Nanobody replacements against a Polycladomyces DUF2283 protein

The target was a DUF2283 domain-containing protein from Polycladomyces.

Target sequence: MKAQVTYDDYAGMGYIYFTPPTPGCVVKTVELEVNSDLMLDFDRNGRLVGIELGGKTSDRLKEWAGRNHIFEKHFHHDKGYFFRFMMTDLPHTLQYAVVEHVVFHFKDDRYNDFIGIDLYDIDQYSESFLVGN

Starting nanobody, numbered sequentially along the chain: QVQLVESGGGLVQAEGSLRLSCLVSGDVGGFGSIGWYRQAPGKQREFVARIIFDLMIAYADSVRGRFTISKDNSKKTLYLQMGSLQPEDTAVYYCRLRFRGNYWGQGTQVTVSS

Computed backbone of the complex, before any changes:
């Protein structure tokens, strides 16, 4: 894989991989309930393997295009370790949880301004792919 | 203005084949992310297949191995080749494009009889 983050200026859309893509890995794709500009791609085990960002939601992603290892490893005293990607560092965010172990972060109270994502089920992901250690 | 027009639906016997087309009008170049969804009576619209930029092709498990998605950028057309059709494939099939926006076609009916 060439990059974890891709952005297509012509289409105005980006993609973030959470796992290295393999042929046929995506078997389910759904919109995020609170923001249809985000499309969630799942494998047959229910793991979120990537997200596609469209519309204005994708604008922040332009600066991240071509990067790898965009996540950091963090610890939450109640939930344990997780991987976090944040495009904007804020003390408080509007959060939306999906499948118990994926949390989307937004800047506003209408889920329009996507700024980051937390992945709590860290055993499903490669730290070397996400963080680069 | 981007518009999507589906065609190629119809009535077919079980184990038969159909090829759906989606003609995309407007200035969309090589498309962004484009795919097929379907909605059976009384059910929610569900993902069938999509091409994610030029990065990946994804299929729902229920159609993998039977359906093939492809596109022809020069004709601005998305295709869905459907083989080994079963009655449970009966639905309205919709084309969806994500390119600087989110666009849906009006749908084409596919009916598979036993």
């Amino acid at each position: 894989m060439k990059a974890q983050v891709t952005y297509d200026d012509y289409a105005g859309m980006g993609y973030i991989y959470f796992t290295p893509p393999t042929p046929g890995c995506v078997v389910k794709t759904v919109e995020l309930e609170v923001n249809s500009d985000l499309m969630l791609d799942f494998d047959r085990n229910g793991r979120l393997v990537g997200i596609e960002l469209g519309g204005k939601t994708s604008d922040r992603l332009k600066e991240w295009a071509g990067r790898n290892h965009i996540f950091e490893k963090h610890f939450h005293h109640d939930k344990g370790y997780f991987f976090r990607f944040m495009m904007t560092d804020l003390p408080h965010t509007l959060q939306y949880a999906v499948v118990e172990h994926v949390v989307f972060h937004f800047k506003d109270d209408r889920y329009n301004d996507f700024i980051g994502i937390d992945l709590y089920d860290i055993d499903q992901y490669s730290e070397s792919f996400l963080v680069g250690n | 203005q981007v518009q999507l027009v589906e065609s190629g639906g119809g009535l077919v016997q079980a184990e038969g084949s159909l090829r759906l087309s989606c003609l995309v009008s407007g200035d969309v170049g090589g498309f962004g992310s484009i795919g097929w969804y379907r909605q059976a009576p009384g059910k929610q619209r569900e993902f069938v297949a999509r091409i994610i930029f030029d990065l990946m092709i994804a299929y729902a498990d229920s159609v993998r191995g039977r359906f093939t998605i492809s596109k022809d950028n020069s004709k601005k057309t998305l295709y869905l080749q459907m083989g080994s059709l079963q009655p449970e494939d009966t639905a309205v099939y919709y084309c969806r494009l994500r390119f600087r926006g989110n666009y849906w076609g009006q749908g084409t009916q596919v009916t598979v009889s036993s």

Every structure and binding outcome here comes from prediction, and nothing was measured.

The first step made the replacement Arg98Trp in the binder's CDR3, giving a better predicted binder. Arginine had formed a salt bridge with target Glu52 and hydrogen bonds to the backbone of Ser36 and Asp37. Tryptophan instead hydrogen-bonded to the target backbone at Ala11 and Gly12 and lay against Met13, Asp37, Gly54 and Gly55, while binder Arg96 switched its salt bridge from Glu31 to Glu52. Glycines leave backbone exposed, which probably suited a broad, flat ring. This design became the template, the best so far and the basis for further replacements.

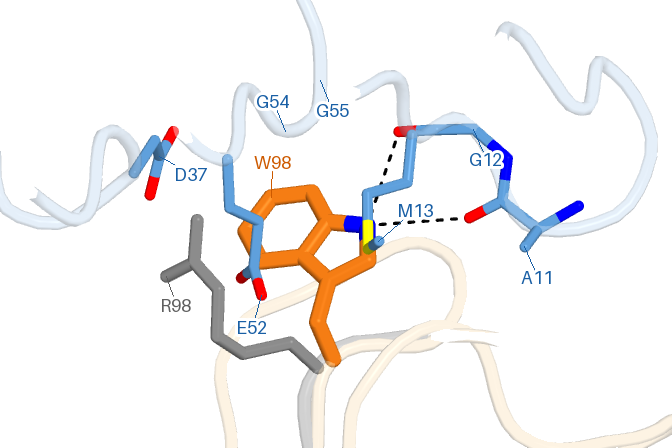
Arg98Trp near target Ala11, Gly12, Met13 and Gly55, with the old side chain gray, the new one orange and target residues blue. Each close-up shows one of several predicted models, with close polar atoms joined by dashes; the text counts only contacts that most of the models share.

The second step, Trp98Met, produced a poorer predicted binder than the template. Methionine still touched target Met13, Asp37 and Gly54 and reached Glu52, but lost Gly55 and the hydrogen bonds to Ala11 and Gly12. A greasy side chain alone was apparently no substitute for the indole ring, and tryptophan stayed.

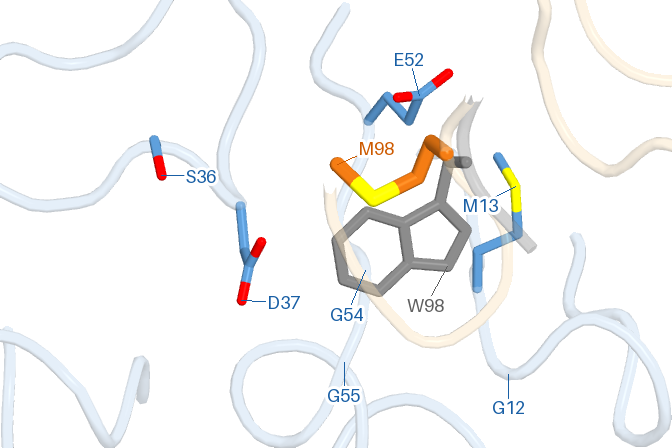
Trp98Met beside target Gly12, Met13, Asp37 and Gly54.

With Arg50Tyr in CDR2, the third step yielded a far poorer predicted binder. Arginine had made salt bridges to target Asp41 and Glu52 and a hydrogen bond to Thr29. The variant could not be placed reliably on the target, so tyrosine's contacts were unknown. Removing a positive charge from between two acids was a plausible cause.

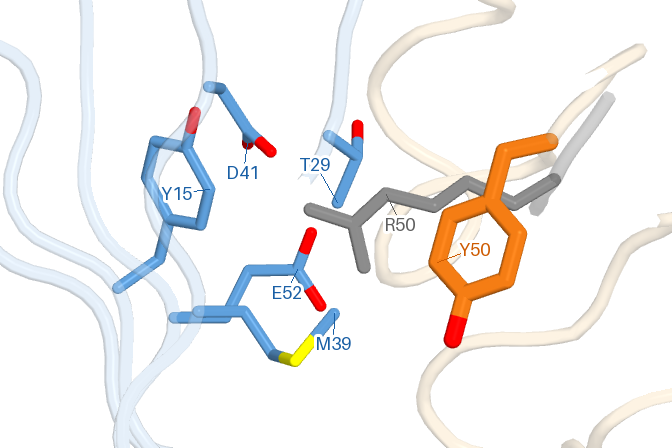
Arg50Tyr with target Thr29, Asp41 and Glu52.

The fourth step combined Phe53Trp and Tyr59Lys in CDR2, and the result was a much poorer predicted binder. Phenylalanine had rested on target Thr6, Asp8, Met13 and Gly14; the larger tryptophan traded Thr6 for Tyr15. Binder Tyr59 had only grazed target Val26 and Val27, whereas lysine made a backbone-to-backbone hydrogen bond with Val26. Binder Arg96 also moved from target Glu52 back to Glu31. These modest shifts did not explain so large a drop, and neither replacement could be blamed alone.

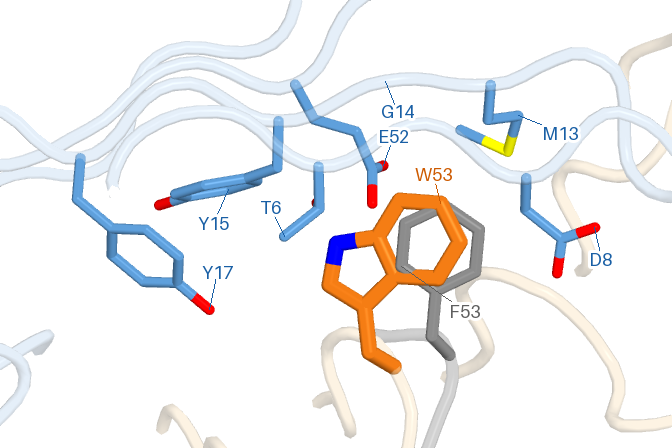
Phe53Trp among target Thr6, Asp8, Met13 and Tyr15.

Arg100Ser in CDR3, the fifth step, made the nanobody a far poorer predicted binder. Arginine had lain along the target loop at Tyr10 and Ala11, hydrogen-bonding to the backbone of both. With serine, no dependable binding arrangement emerged. Serine could in principle keep a bond made through its own backbone, so the long arginine side chain probably mattered in holding this loop.

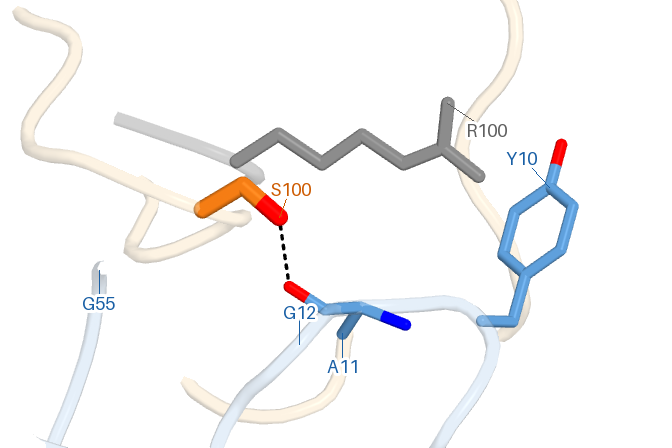
Arg100Ser next to target Tyr10 and Ala11.

The sixth step paired Phe99Tyr with Arg100Pro and also gave a far poorer predicted binder. Both original residues had contacted target Tyr10 and Ala11, and the variant's position on the target was uncertain. Proline removes the arginine side chain and has no backbone NH to donate. Given the serine result, it was the likelier culprit, though tyrosine was not tested separately.

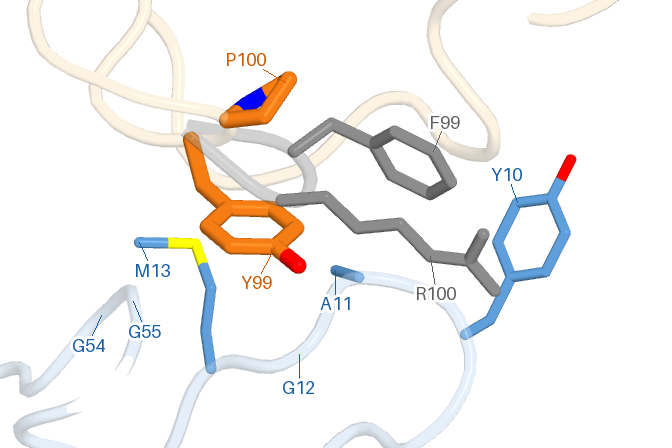
Phe99Tyr and Arg100Pro by target Tyr10, Ala11 and Gly12.

After Ile52Gly in CDR2, the seventh step, the design was about as good a predicted binder as the template. Isoleucine had leaned on target Tyr15, while glycine merely brushed target Glu52. Neighbors may have compensated: binder Phe53 reached Tyr15, and binder Asp54 gained contact with Lys2 and a hydrogen bond to Tyr17. Binder Arg50 lost target Thr29 but kept its salt bridges, suggesting that these were its more important contacts. The template retained isoleucine.

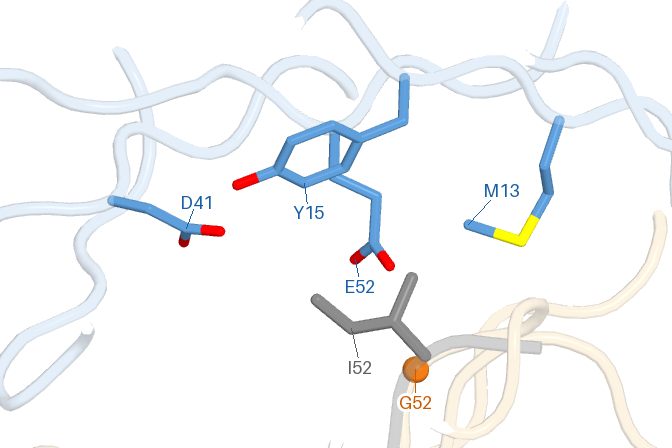
Ile52Gly near target Tyr15 and Glu52.

In the eighth step, Leu55Gln in CDR2 and Trp98Lys together led to a much poorer predicted binder. Leucine had touched target Lys2 and Thr6; glutamine hydrogen-bonded to Tyr17 instead. Lysine sat much as the original arginine had, against target Met13, Met39 and Glu52 with a hydrogen bond to the Ser36 backbone. Giving up tryptophan's hold on Ala11, Gly12 and the Gly54–Gly55 surface probably contributed, although glutamine's share was unknown.

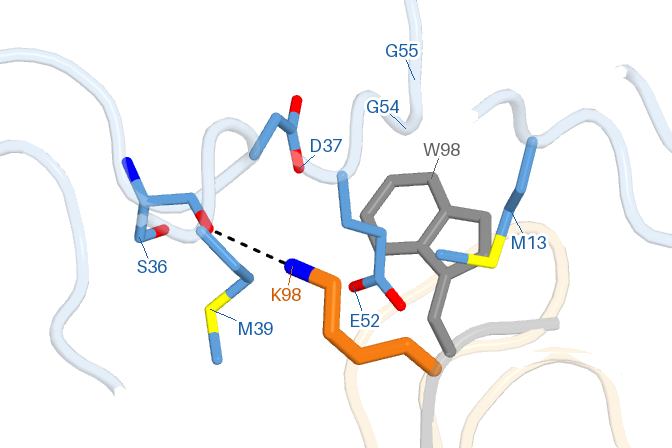
Trp98Lys with target Met13, Ser36, Met39 and Glu52.

A far poorer predicted binder came from the ninth step, Ser33Leu in CDR1 with Arg50Thr. Serine had touched target Met13 and hydrogen-bonded to Glu52, one of the acids paired with binder Arg50. The prediction did not settle on a trustworthy complex. Leucine cannot make that hydrogen bond, and threonine is short and uncharged, so the pair probably left the target's acids short of partners.

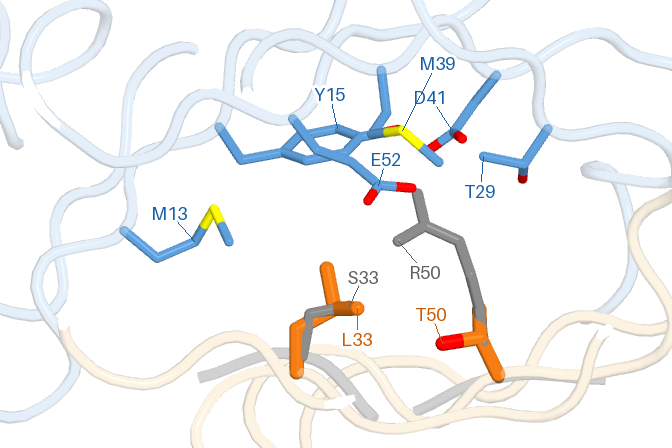
Ser33Leu and Arg50Thr facing target Met13, Asp41 and Glu52.

The tenth step introduced Arg96Tyr and Trp98Asn in CDR3, leaving a much poorer predicted binder. Tyrosine kept arginine's contact with target Met39 but exchanged the salt bridge to Glu52 for a neutral hydrogen bond. Asparagine also bonded to Glu52 and touched Met13, yet lacked tryptophan's other contacts. Hydrogen bonds to this acid apparently could not make up for the combined loss of a charge and a large ring.

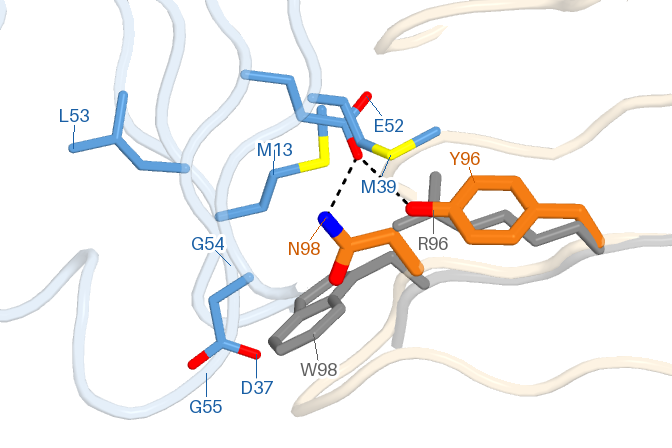
Arg96Tyr and Trp98Asn around target Met13, Met39 and Glu52.

The eleventh step brought Ile52Leu and Ala58Asp into CDR2, and the design was a better predicted binder. Leucine kept isoleucine's contact with target Tyr15 and added target Glu52. Alanine had simply touched target Val26, whereas aspartate hydrogen-bonded to the backbone of Gly24, Cys25 and Val26. Binder Tyr37 also took over the contact with target Thr29 from Arg50. A carboxylate is well suited to accepting hydrogen bonds from a loop's exposed NH groups, making aspartate an attractive explanation, but neither replacement was isolated. Both entered the template.

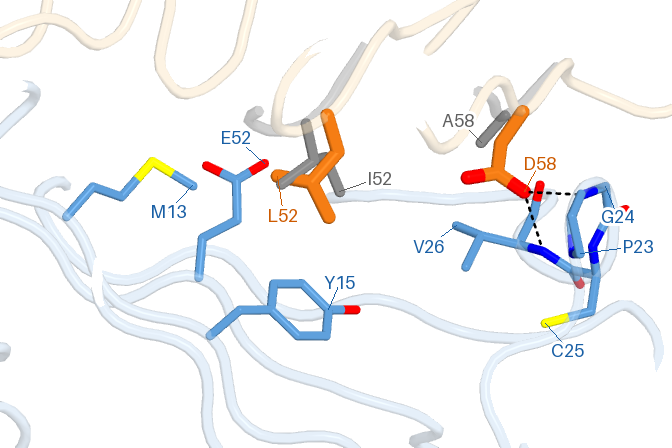
Ile52Leu and Ala58Asp with target Tyr15, Gly24, Cys25, Val26 and Glu52.

Phe99Trp, the twelfth step, was neither a clearly better nor a clearly poorer predicted binder than the new template. Tryptophan rested on target Tyr10 and Ala11 as phenylalanine had, while binder Leu52 lost its contact with target Glu52. The site seemed to have room for a larger ring but nothing further to offer it. Phenylalanine was kept.

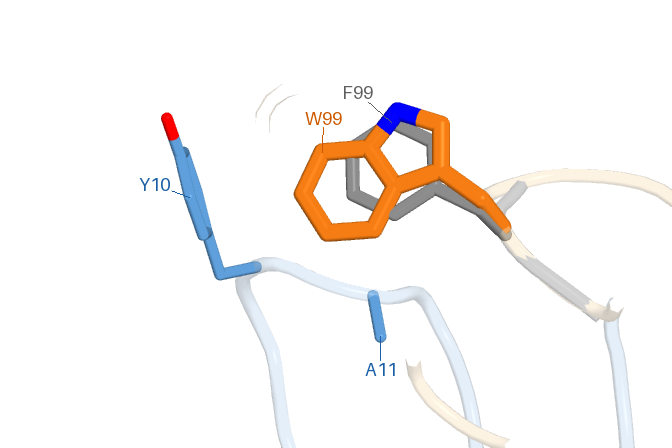
Phe99Trp against target Tyr10 and Ala11.

At the thirteenth step, Phe53Arg resulted in a poorer predicted binder. Phenylalanine had covered target Thr6, Asp8, Met13 and Tyr15, but arginine made only glancing contact with Asp8. The nearby acid did not yield a salt bridge, and this patch of strands appeared to prefer being covered by a nonpolar ring.

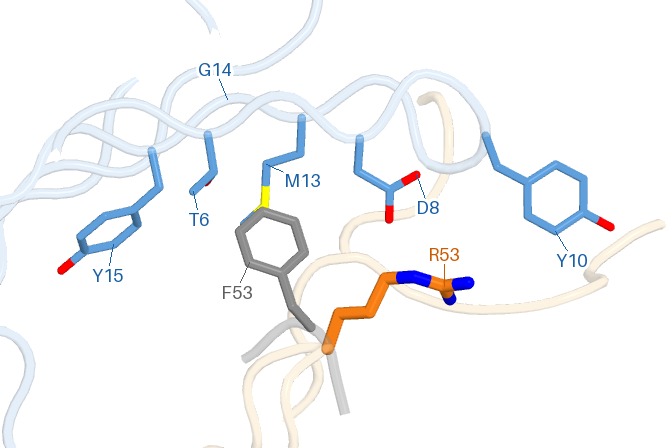
Phe53Arg over target Thr6, Asp8, Met13 and Tyr15.

The fourteenth step, Arg96Asp, gave a far poorer predicted binder. Arginine had lain against target Met39 and paired with Glu52, and the variant had no reliable placement. Aspartate would remove that salt bridge and bring a negative charge toward an already acidic surface, a likely source of repulsion.

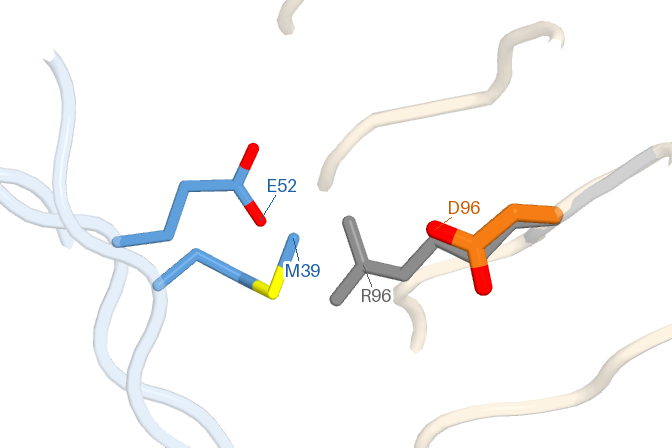
Arg96Asp near target Met39 and Glu52, with the variant laid onto the earlier design's pose.

Ser33Tyr and the CDR2 replacement Ile57Trp made up the fifteenth step, whose product was a poorer predicted binder. Tyrosine hydrogen-bonded to target Asp8 and touched Ala11 and Met13, but gave up serine's bond to Glu52. Binder Phe53 lost Thr6 and Met13, perhaps crowded by the new ring. Isoleucine had made a backbone-to-backbone hydrogen bond with target Gly24, which tryptophan scarcely reached. Either replacement could have been responsible.

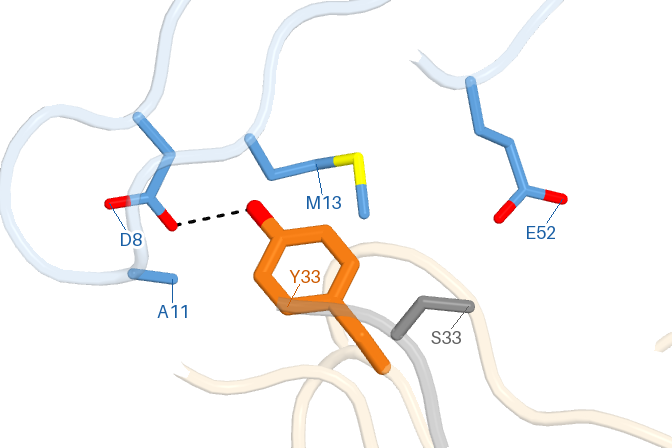
Ser33Tyr among target Asp8, Ala11, Met13 and Glu52.

The sixteenth step joined Asp58Met with Arg96Asn and ended in a far poorer predicted binder. Methionine touched target Val26 but lacked aspartate's hydrogen bonds to the Gly24–Val26 backbone. Asparagine lost the salt bridge to Glu52 and hardly met Met39. The nanobody shifted on the target, and binder Arg50 lost its pairing with Asp41. Weakening separate anchors together probably allowed the shift, though their shares could not be separated.

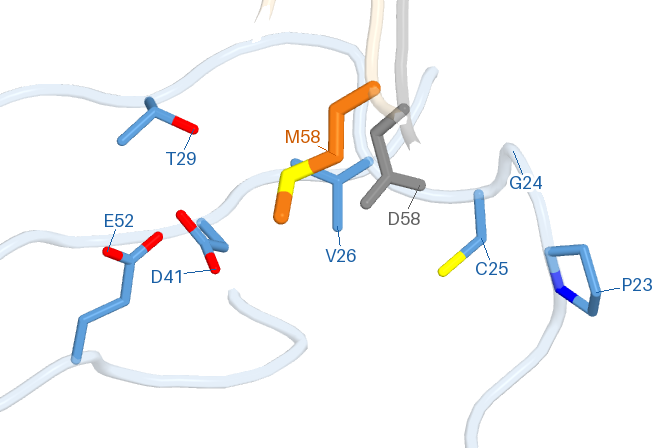
Asp58Met beside target Gly24, Cys25 and Val26.

The best design overall was the template from the eleventh step, carrying Ile52Leu, Ala58Asp and Arg98Trp. It was a far better predicted binder than the starting nanobody, with a confidently modelled interface.

Final sequence: QVQLVESGGGLVQAEGSLRLSCLVSGDVGGFGSIGWYRQAPGKQREFVARILFDLMIDYADSVRGRFTISKDNSKKTLYLQMGSLQPEDTAVYYCRLWFRGNYWGQGTQVTVSS

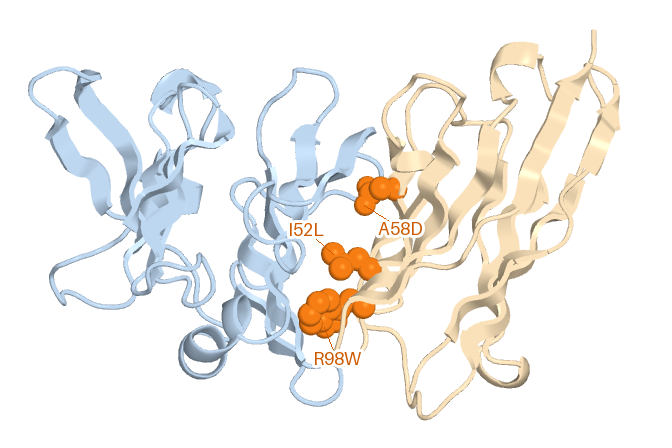
The whole final complex, with the target pale blue, the binder pale orange and side chains that differ from the start as orange spheres.

The predictions favored a binder that met the target's acids with positive charge: Arg50 facing Asp41 and Glu52, Arg96 facing Glu52, and the small hydroxyl of Ser33 alongside. Around these, they favored aromatic cover, with binder Trp98 on the target's Met13, Gly54 and Gly55 and binder Phe53 on the Thr6–Tyr15 patch. Exposed target backbone offered further holds, for binder Arg100 at Tyr10 and Ala11 and for binder Asp58 along Gly24–Val26, although aspartate's benefit was seen only together with Leu52.

Binder position 52 tolerated even glycine, and position 99 accepted phenylalanine or tryptophan. The predictions argued against removing the arginines at binder positions 50, 96 and 100, reversing the charge at 96, or exchanging the rings at 53 and 98 for flexible or charged side chains. Bulky residues at binder position 33 also looked unpromising, though they were only tried alongside other replacements.